Side-chain swaps in an antibody Fv directed at an EthD domain-containing protein

A glutamate on a helix of the target, an EthD domain-containing protein, was the most distinctive residue of the site: both chains of the starting antibody Fv formed hydrogen bonds to it. Treat every effect on binding below as a prediction, since structures and outcomes alike were computed rather than measured.

Target sequence: MLAFCAYYEGQVKGSEAEFDAYIQEVHLPLVAKYPKLQQLRFLKGMTREGLPPKFYLTFELFFKDWDDFEVAKISAERQLAVEDALKLEAMFDGKIHHVVYEMQDIPVAE

Starting Fv: VH: QVQLTESGPGLVAPSQSLSITCTVSGFSLTSYAVHWVRQPPGKGLEWLVVIWFVGFTDYNSALKSRLSISKDNSKSQVFLKMNSLQTDDTAMYYCARGHRMDYWGQGTTLTVSS VL: DIELTQSPATLSVTPGDSVSLSCRASQSVNKFLHWYQQKSHESPRLLIKYANELESGIPSRFSGSGSGTDFTLSINSVETEDFGMYFCQQNFGTSLTFGGGTKLEIK

Modelled complex:
């Protein structure tokens, strides 16, 4: 299982509510159409112990393996989402980091 | 105090072009999207277009070839243009703030008639 | 485009009745479904956002439910100021649509 993650480090140029709505209601629906995508998560950074989060938000894409990830990467669906990502960059004052993780679920005690 | 106010020509002949202005106060056009929505007499609501706070736009696909939206952030104004008007473009035209349209203007009536 | 079908088209009730208004989407809109009220000669007013979140200042007799394709607006004990039009609206993706509306009228 692979997790492809985007980390938004910085701040929104306009209203946070407007940016969060755009991502969830416009951008991520395009990402949700990627071939072979197993799961898509949106994570909003929260204040912890009086400290602001290092990342404003994160979204996570899950794929079975590298072959499925490559199918998504070259897809027309991804191309549309990459074009739309230019709008996110314009709305956001900061950096967007990308990481691919090898993921394994660790069973938790009952 | 959030306010939106539409102004337009009222009456326009068929085949002409419409220009309507939304003037906003109580918020910045660099922070919030603005939508245009119309309502024909006695009918429902039809979404037309949005301009996002950085200036990107999304259009109702059925009307995209006839619509354009722009704004002047410093004047707090959003502009709607519609070409090739027909009598069935007769409606109340509203502007609304934000992706969830939490504040609406009072609307301005457009009549398309010869 | 995603079509929203509202039913019934008209609902005639007596003040104090409890009612439910239906909105059905042609494809999933997740939770991105909102409800608006429009009284006679007034602009629309946002009531419910994200299917079930009450907008600030809206009376608690209003509630919303549903996700995906089937949504309901409920009014517990209709008051005289509640008569008017009710529209659902989706904003999932780059195209926004409204339902055709339900008229709530006094019997």
């Amino acid at each position: 299982m692979l997790a492809f993650c985007a980390y938004y480090e910085g701040q929104v140029k306009g209203s946070e509510a407007e940016f969060d709505a755009y991502i969830q209601e416009v951008h991520l629906p395009l990402v949700a159409k990627y071939p072979k995508l197993q799961q898509l998560r949106f994570l909003k950074g929260m204040t912890r112990e009086g400290l602001p989060p290092k990342f404003y938000l994160t979204f996570e894409l899950f794929f079975k393996d590298w072959d499925d990830f490559e199918v998504a990467k070259i897809s027309a669906e991804r191309q549309l989402a990459v074009e739309d990502a230019l709008k996110l960059e314009a709305m956001f004052d900061g950096k967007i980091h990308h990481v691919v993780y090898e993921m394994q679920d660790i069973p938790v005690a009952e | 105090q959030v306010q939106l106010t539409e102004s337009g020509p009222g009456l326009v002949a068929p085949s002409q072009s419409l220009s309507i202005t939304c003037t906003v106060s109580g918020f910045s056009l660099t922070s919030y999207a603005v939508h245009w929505v119309r309502q024909p007499p006695g009918k429902g609501l039809e979404w037309l277009v949005v301009i996002w706070f950085v200036g990107f736009t999304d259009y109702n696909s059925a009307l995209k070839s006839r619509l354009s939206i722009s704004k002047d952030n410093s004047k707090s104004q959003v502009f709607l243009k519609m070409n090739s008007l027909q009598t069935d473009d007769t409606a109340m035209y509203y502007c609304a703030r934000g992706h969830r349209m939490d504040y609406w203007g009072q609307g301005t009536t457009l009549t398309v008639s010869s | 485009d995603i079509e929203l079908t509202q039913s019934p088209a008209t609902l005639s009730v007596t003040p104090g009745d409890s009612v439910s208004l239906s909105c059905r989407a042609s494809q999933s809109v997740n939770k991105f479904l909102h409800w608006y009220q429009q009284k006679s000669h007034e602009s629309p007013r946002l009531l419910i956002k994200y299917a079930n979140e009450l907008e600030s200042g809206i009376p608690s007799r209003f509630s919303g439910s549903g996700s995906g394709t089937d949504f309901t607006l409920s009014i517990n004990s209709v008051e005289t100021e509640d008569f008017g039009m009710y529209f659902c609206q989706q904003n999932f993706g780059t195209s926004l649509t409204f339902g055709g509306g339900t008229k709530l009228e006094i019997k």

Numbering is sequential along each chain; binder residues are marked VH or VL, and unmarked residues belong to the target. The glutamate, Glu25, shared the site with the acidic Glu18, a loop bearing Gly14 and Ser15, and a largely nonpolar patch of Tyr22, Ala90 and Met91. Each candidate was made from and compared with the best design so far, termed the template.

The first candidate combined VH W52Y/G98R with VL F92L. VH Trp52 had rested on Tyr22 and Met91, VH Gly98 had grazed Glu18, and VL Phe92 had lain against Pro29. Binding dropped sharply, per the model. No reliable pose emerged, so the loss could not be traced to a particular contact or swap.

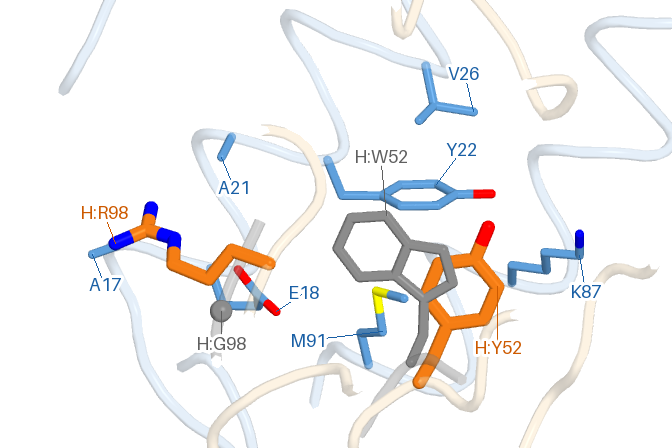
VH W52Y/G98R near Glu18, Tyr22 and Met91, with old side chains in gray, new ones in orange and target residues in blue. The close-ups each come from a single predicted structure, whose polar contacts are dashed; a bond that most other predictions lack is treated as absent in the text.

VL F32R replaced a CDR-L1 ring that lay across Gln24 and Glu25. According to the prediction, this variant bound far worse than the template. It could not be placed with confidence, which suggested that a positive charge near Glu25 was no substitute for a flat aromatic face against the helix.

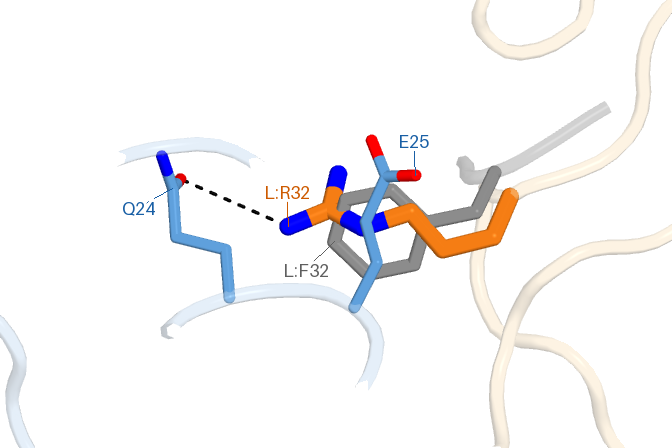
VL F32R beside Gln24 and Glu25.

VH G98R/H99R was next paired with VL T94Y. VH Gly98 and VL Thr94 had scarcely reached Glu18 and Val26, respectively, while VH His99 had touched Ala21, hydrogen-bonded to Glu25 and made a backbone hydrogen bond to Glu18. The binder bearing these swaps was predicted to hold the target better, and it became the template. VH Arg98 formed a salt bridge with Glu18 and VH Arg99 with Glu25, while VL Tyr94 lay on Val26, Leu30 and Asp84, hydrogen-bonding to the last. Charge pairing and a wider contact surface were both plausible causes, although no swap was isolated.

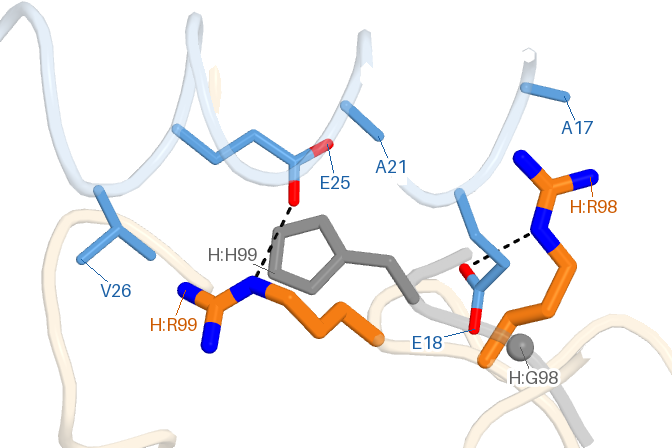
VH G98R/H99R with Glu18, Ala21 and Glu25.

VH F56G/R99Y removed a ring that rested on Lys87 and Ala90, together with the arginine paired with Glu25. In this variant, the modelled interaction was greatly weakened. The pose was uncertain, but glycine offers no side chain for packing and tyrosine no positive charge, so either swap could have been responsible.

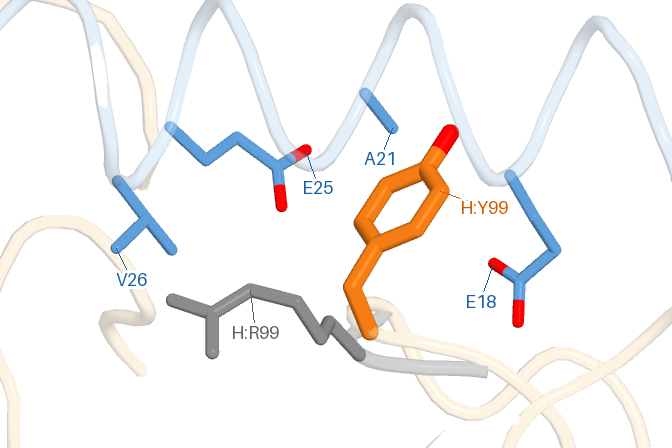
VH R99Y, laid onto the earlier design's pose, near Glu18, Ala21 and Glu25.

VH R98K kept the charge of the residue that leaned on Glu18 and formed a salt bridge with it. The swap appeared neutral in the calculation and was not retained. VH Lys98 touched Glu18 without the bridge, and VH Ala33 and VH Phe53 lost their contacts with that glutamate. However, VH Arg100 gained salt bridges to Glu18 and Glu25, so a neighbouring charge in CDR-H3 may have compensated.

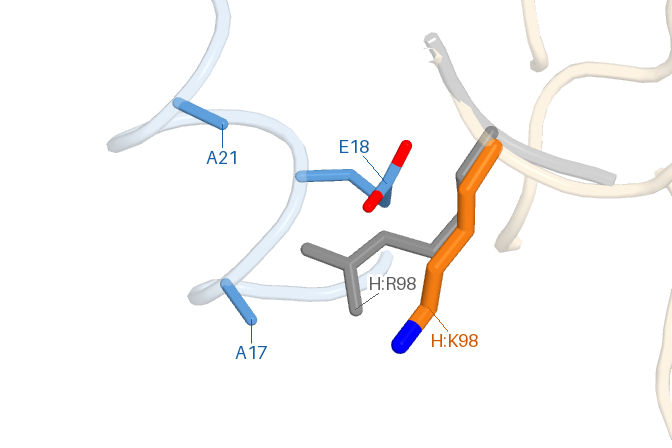
VH R98K beside Ala17, Glu18 and Ala21.

VL F32T put a small polar residue in place of the ring covering Gln24 and Glu25. Computed binding fell. VL Thr32 still touched Glu25 but no longer Gln24. Together with the arginine result, this implied that the position benefited from a broad, uncharged surface spanning both residues.

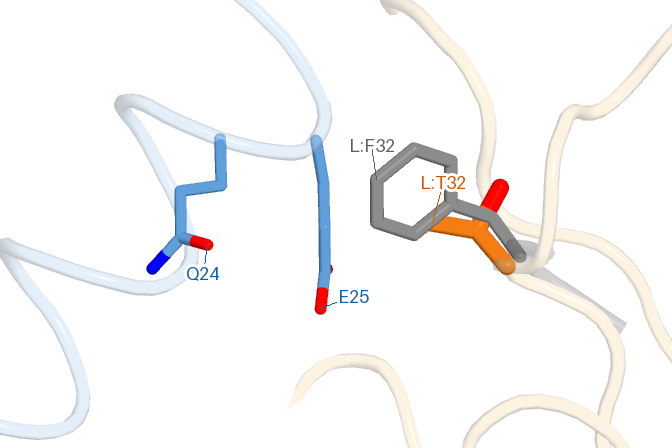
VL F32T beside Gln24 and Glu25.

Another candidate joined VH R98I/R99S to VL N91F. The arginines had paired with Glu18 and Glu25, and VL Asn91 had touched and hydrogen-bonded to Glu25. The prediction had this variant binding much more weakly than the template, and it gave no dependable pose. Removing positive charges and a hydrogen-bond donor together probably left the glutamates poorly compensated, as burying a carboxylate without polar partners is costly.

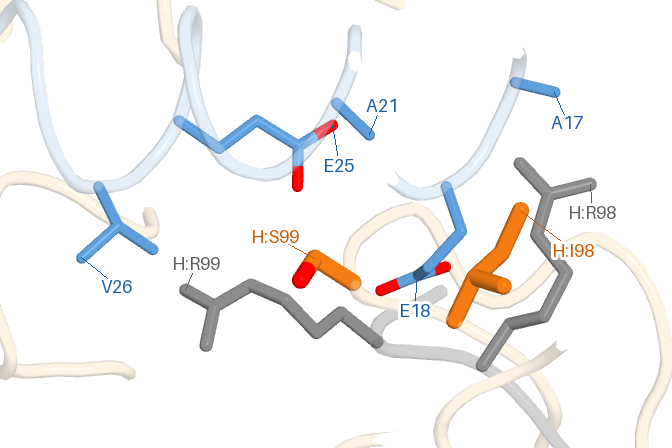
VH R98I/R99S with Glu18, Ala21 and Glu25.

VL N91R, made alone, exchanged the same hydrogen-bonding asparagine for a long, charged side chain. The resulting binder was expected to hold the target less well than the template. VL Arg91 nevertheless contacted Glu25 and formed a salt bridge with it, so the contacts did not explain the decline. With VH Arg99 already paired to that glutamate, another bulky cation may have brought crowding or repulsion.

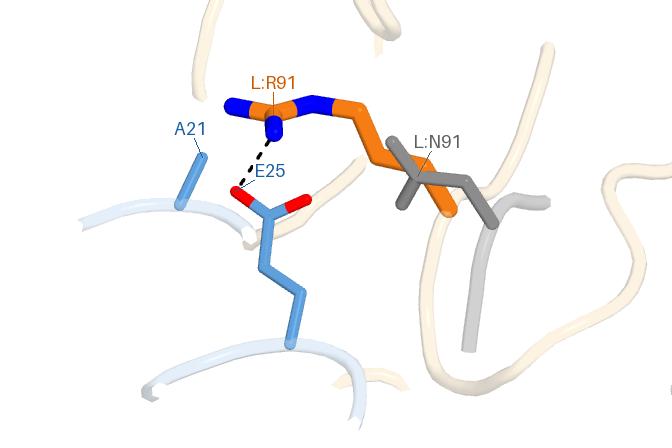
VL N91R near Ala21 and Glu25.

VL F92W/G93N enlarged adjacent CDR-L3 residues, the phenylalanine on Pro29 and the glycine whose backbone hydrogen-bonded to that of Glu25. In this variant, the predicted interaction was weakened. Both contacts survived and thus offered no explanation. One possibility was strain, since glycine permits backbone conformations that most residues adopt less readily.

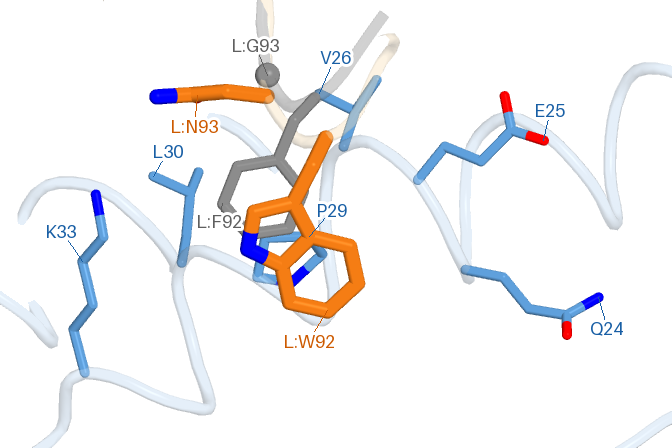
VL F92W/G93N near Glu25, Val26 and Pro29.

VL Y50Q/F92H altered a CDR-L2 tyrosine hydrogen-bonded to Glu25, along with the ring on Pro29. The pair appeared to leave computed binding about the same, and the template was kept. VL His92 still rested on Pro29, whereas VL Gln50 only brushed Glu25. A new salt bridge from VH Arg100 to Glu25 may have offset the missing hydrogen bond.

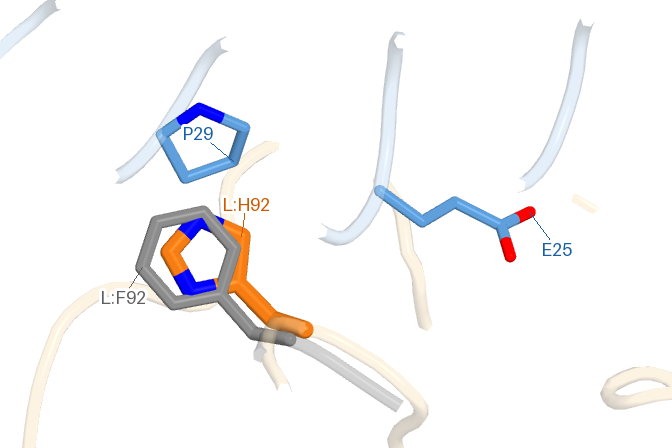
VL F92H with Glu25 and Pro29.

VH W52Y was then combined with VL N91S, shrinking both the ring on Tyr22 and Met91 and the amide that touched and hydrogen-bonded to Glu25. Binding rose, per the model, and both swaps entered the template. VH Tyr52 kept the same partners, and VL Ser91 kept the hydrogen bond without pressing against Glu25. No new contact accounted for the gain, though smaller residues may have fitted more easily. VH W52Y had also been in the first candidate, showing that a poor combination need not rule out its members.

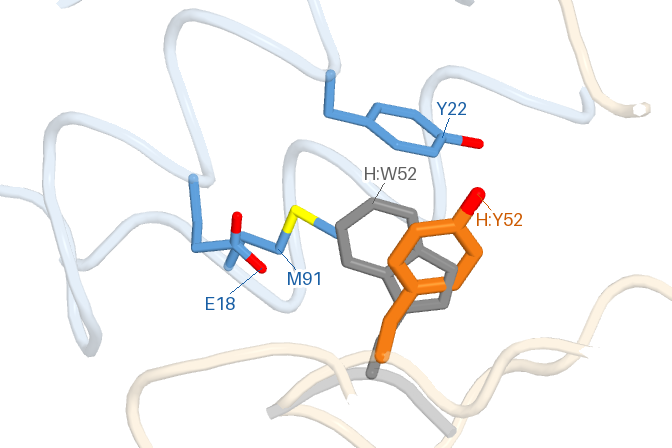
VH W52Y among Glu18, Tyr22 and Met91.

VH D102E lengthened an acidic CDR-H3 residue that had no persistent contact with the target. According to the prediction, the variant bound much as the template did, and it was not carried forward. VH Glu102 also stayed out of contact, as was reasonable for a conservative swap outside the interface.

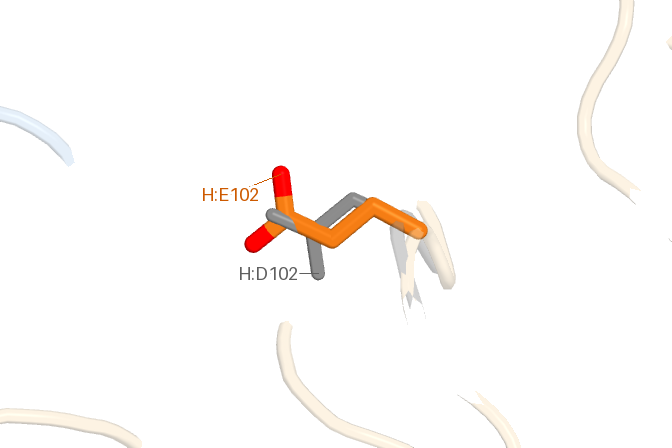
VH D102E, with no target residue close enough to be drawn.

VH S31T/A33S/F53I changed the surface facing the target's loop and Glu18. VH Ser31 had touched Gly14 and shared a backbone hydrogen bond with Ser15, VH Ala33 had made a backbone hydrogen bond to Glu18, and VH Phe53 had lain among Gly14, Glu18 and Met91. This binder was predicted to hold the target more weakly than the template. The backbone bonds persisted, VH Thr31 leaned on Ser15, and VH Ser33 added a hydrogen bond to Glu18. However, VH Ile53 only skimmed Gly14 and Met91, while VH Tyr32 and VH Arg98 lost hold of Glu18. The ring may have organized this region, although its removal was not tested alone.

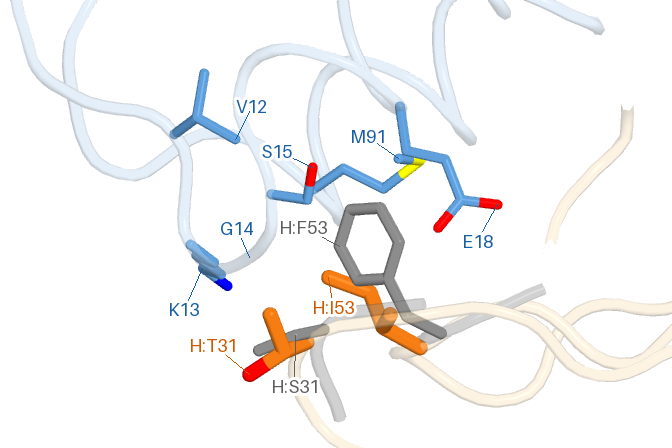
VH S31T/F53I near Gly14, Ser15, Glu18 and Met91.

VH Y32K/F56Y with VL F32I exchanged aromatic residues across the site. VH Tyr32 had rested on Ser15 and Glu18, VH Phe56 on Lys87 and Ala90, and VL Phe32 on Gln24 and Glu25. The modelled interaction was severely weakened, and no trustworthy pose was obtained. This agreed with the earlier replacements of VL Phe32, but the VH swaps could also have contributed.

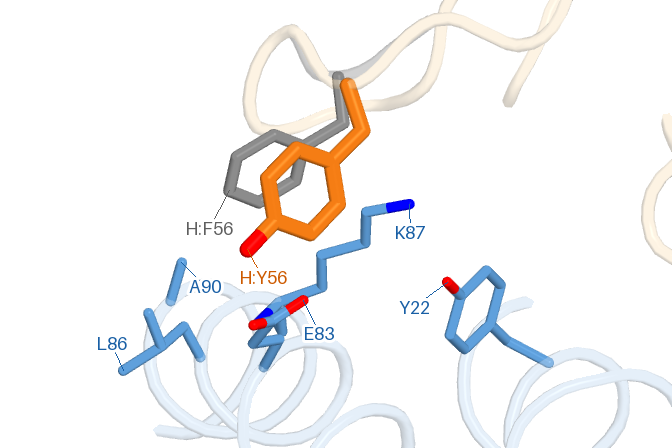
VH F56Y, laid onto the earlier design's pose, near Tyr22, Lys87 and Ala90.

VH V54P placed proline at a CDR-H2 position that contacted Ala90 and Met91. The swap appeared to boost predicted binding and was taken into the template. VH Pro54 retained those contacts, while VH Phe56 left Ala90 and settled against Tyr22 and Met91. Because proline restricts the backbone, it may have set the loop in a shape better matched to the nonpolar patch. The gain came even though VH Arg98 lost its salt bridge with Glu18.

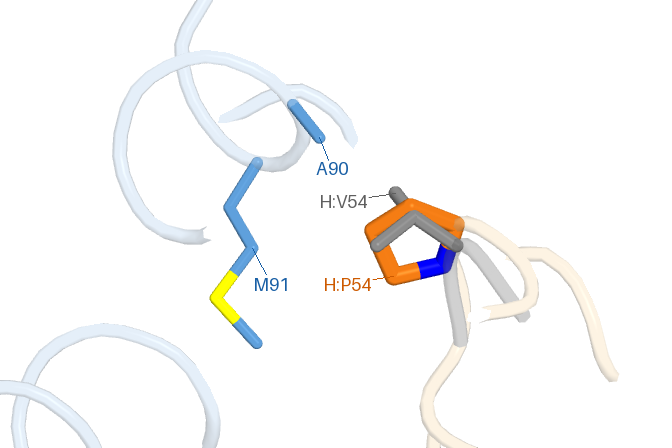
VH V54P beside Ala90 and Met91.

VH D58S was combined with VL Y50F/S91T. VH Asp58, initially in a salt bridge with Lys87, by now hardly reached it, while VL Tyr50 and VL Ser91 both hydrogen-bonded to Glu25. Binding dropped in the model. VL Thr91 kept its bond, but VH Ser58 made no lasting contact and VL Phe50 only grazed Glu25. The missing tyrosine hydroxyl was a plausible contributor, since no salt bridge from VH Arg100 arose as it had with VL Y50Q/F92H, though the swaps were not separated.

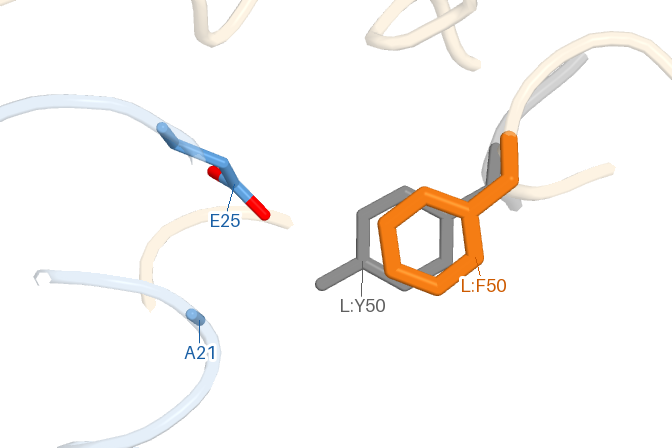
VL Y50F near Ala21 and Glu25.

The best design overall carried VH W52Y/V54P/G98R/H99R and VL N91S/T94Y. It was predicted to bind far better than the starting Fv, and its interface was modelled with confidence.

Final Fv: VH: QVQLTESGPGLVAPSQSLSITCTVSGFSLTSYAVHWVRQPPGKGLEWLVVIYFPGFTDYNSALKSRLSISKDNSKSQVFLKMNSLQTDDTAMYYCARRRRMDYWGQGTTLTVSS VL: DIELTQSPATLSVTPGDSVSLSCRASQSVNKFLHWYQQKSHESPRLLIKYANELESGIPSRFSGSGSGTDFTLSINSVETEDFGMYFCQQSFGYSLTFGGGTKLEIK

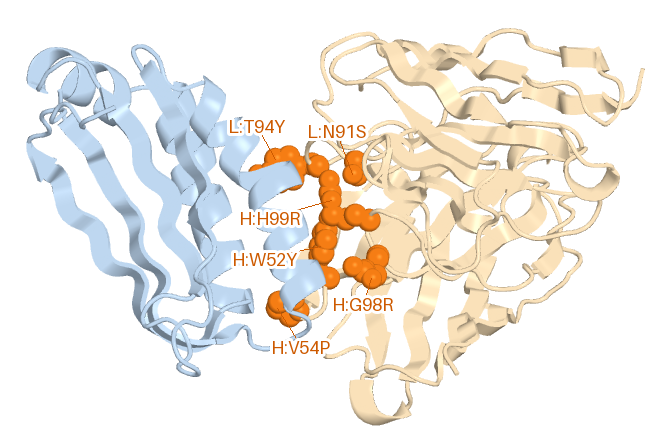
The final complex, with the target in pale blue, the binder in pale orange and side chains that differ from the start as orange spheres.

Taken together, the predictions favored a binder that met the target's glutamates with positive charge from CDR-H3. Arginine at VH 99 paired with Glu25, and either arginine or lysine at VH 98 served against Glu18, where a direct salt bridge from that position was dispensable. Glu25 was otherwise well served by neutral hydrogen-bonding groups: a small side chain at VL 91, tyrosine at VL 50 and the backbone of VL Gly93.

Around this polar centre, the predictions favored rings: VH Tyr32 and VH Phe53 by the loop and Glu18; VH Tyr52, VH Pro54 and VH Phe56 on the patch around Met91; VL Phe32 across Gln24 and Glu25; a modest ring at VL 92 on Pro29; and VL Tyr94 reaching Leu30 and Asp84. Single swaps argued against replacing VL Phe32 with a small or charged residue and against arginine at VL 91. Combined swaps argued, less specifically, against stripping the CDR-H3 charges, removing the rings at VH 53 or VH 56, and enlarging VL 92 and VL 93 together.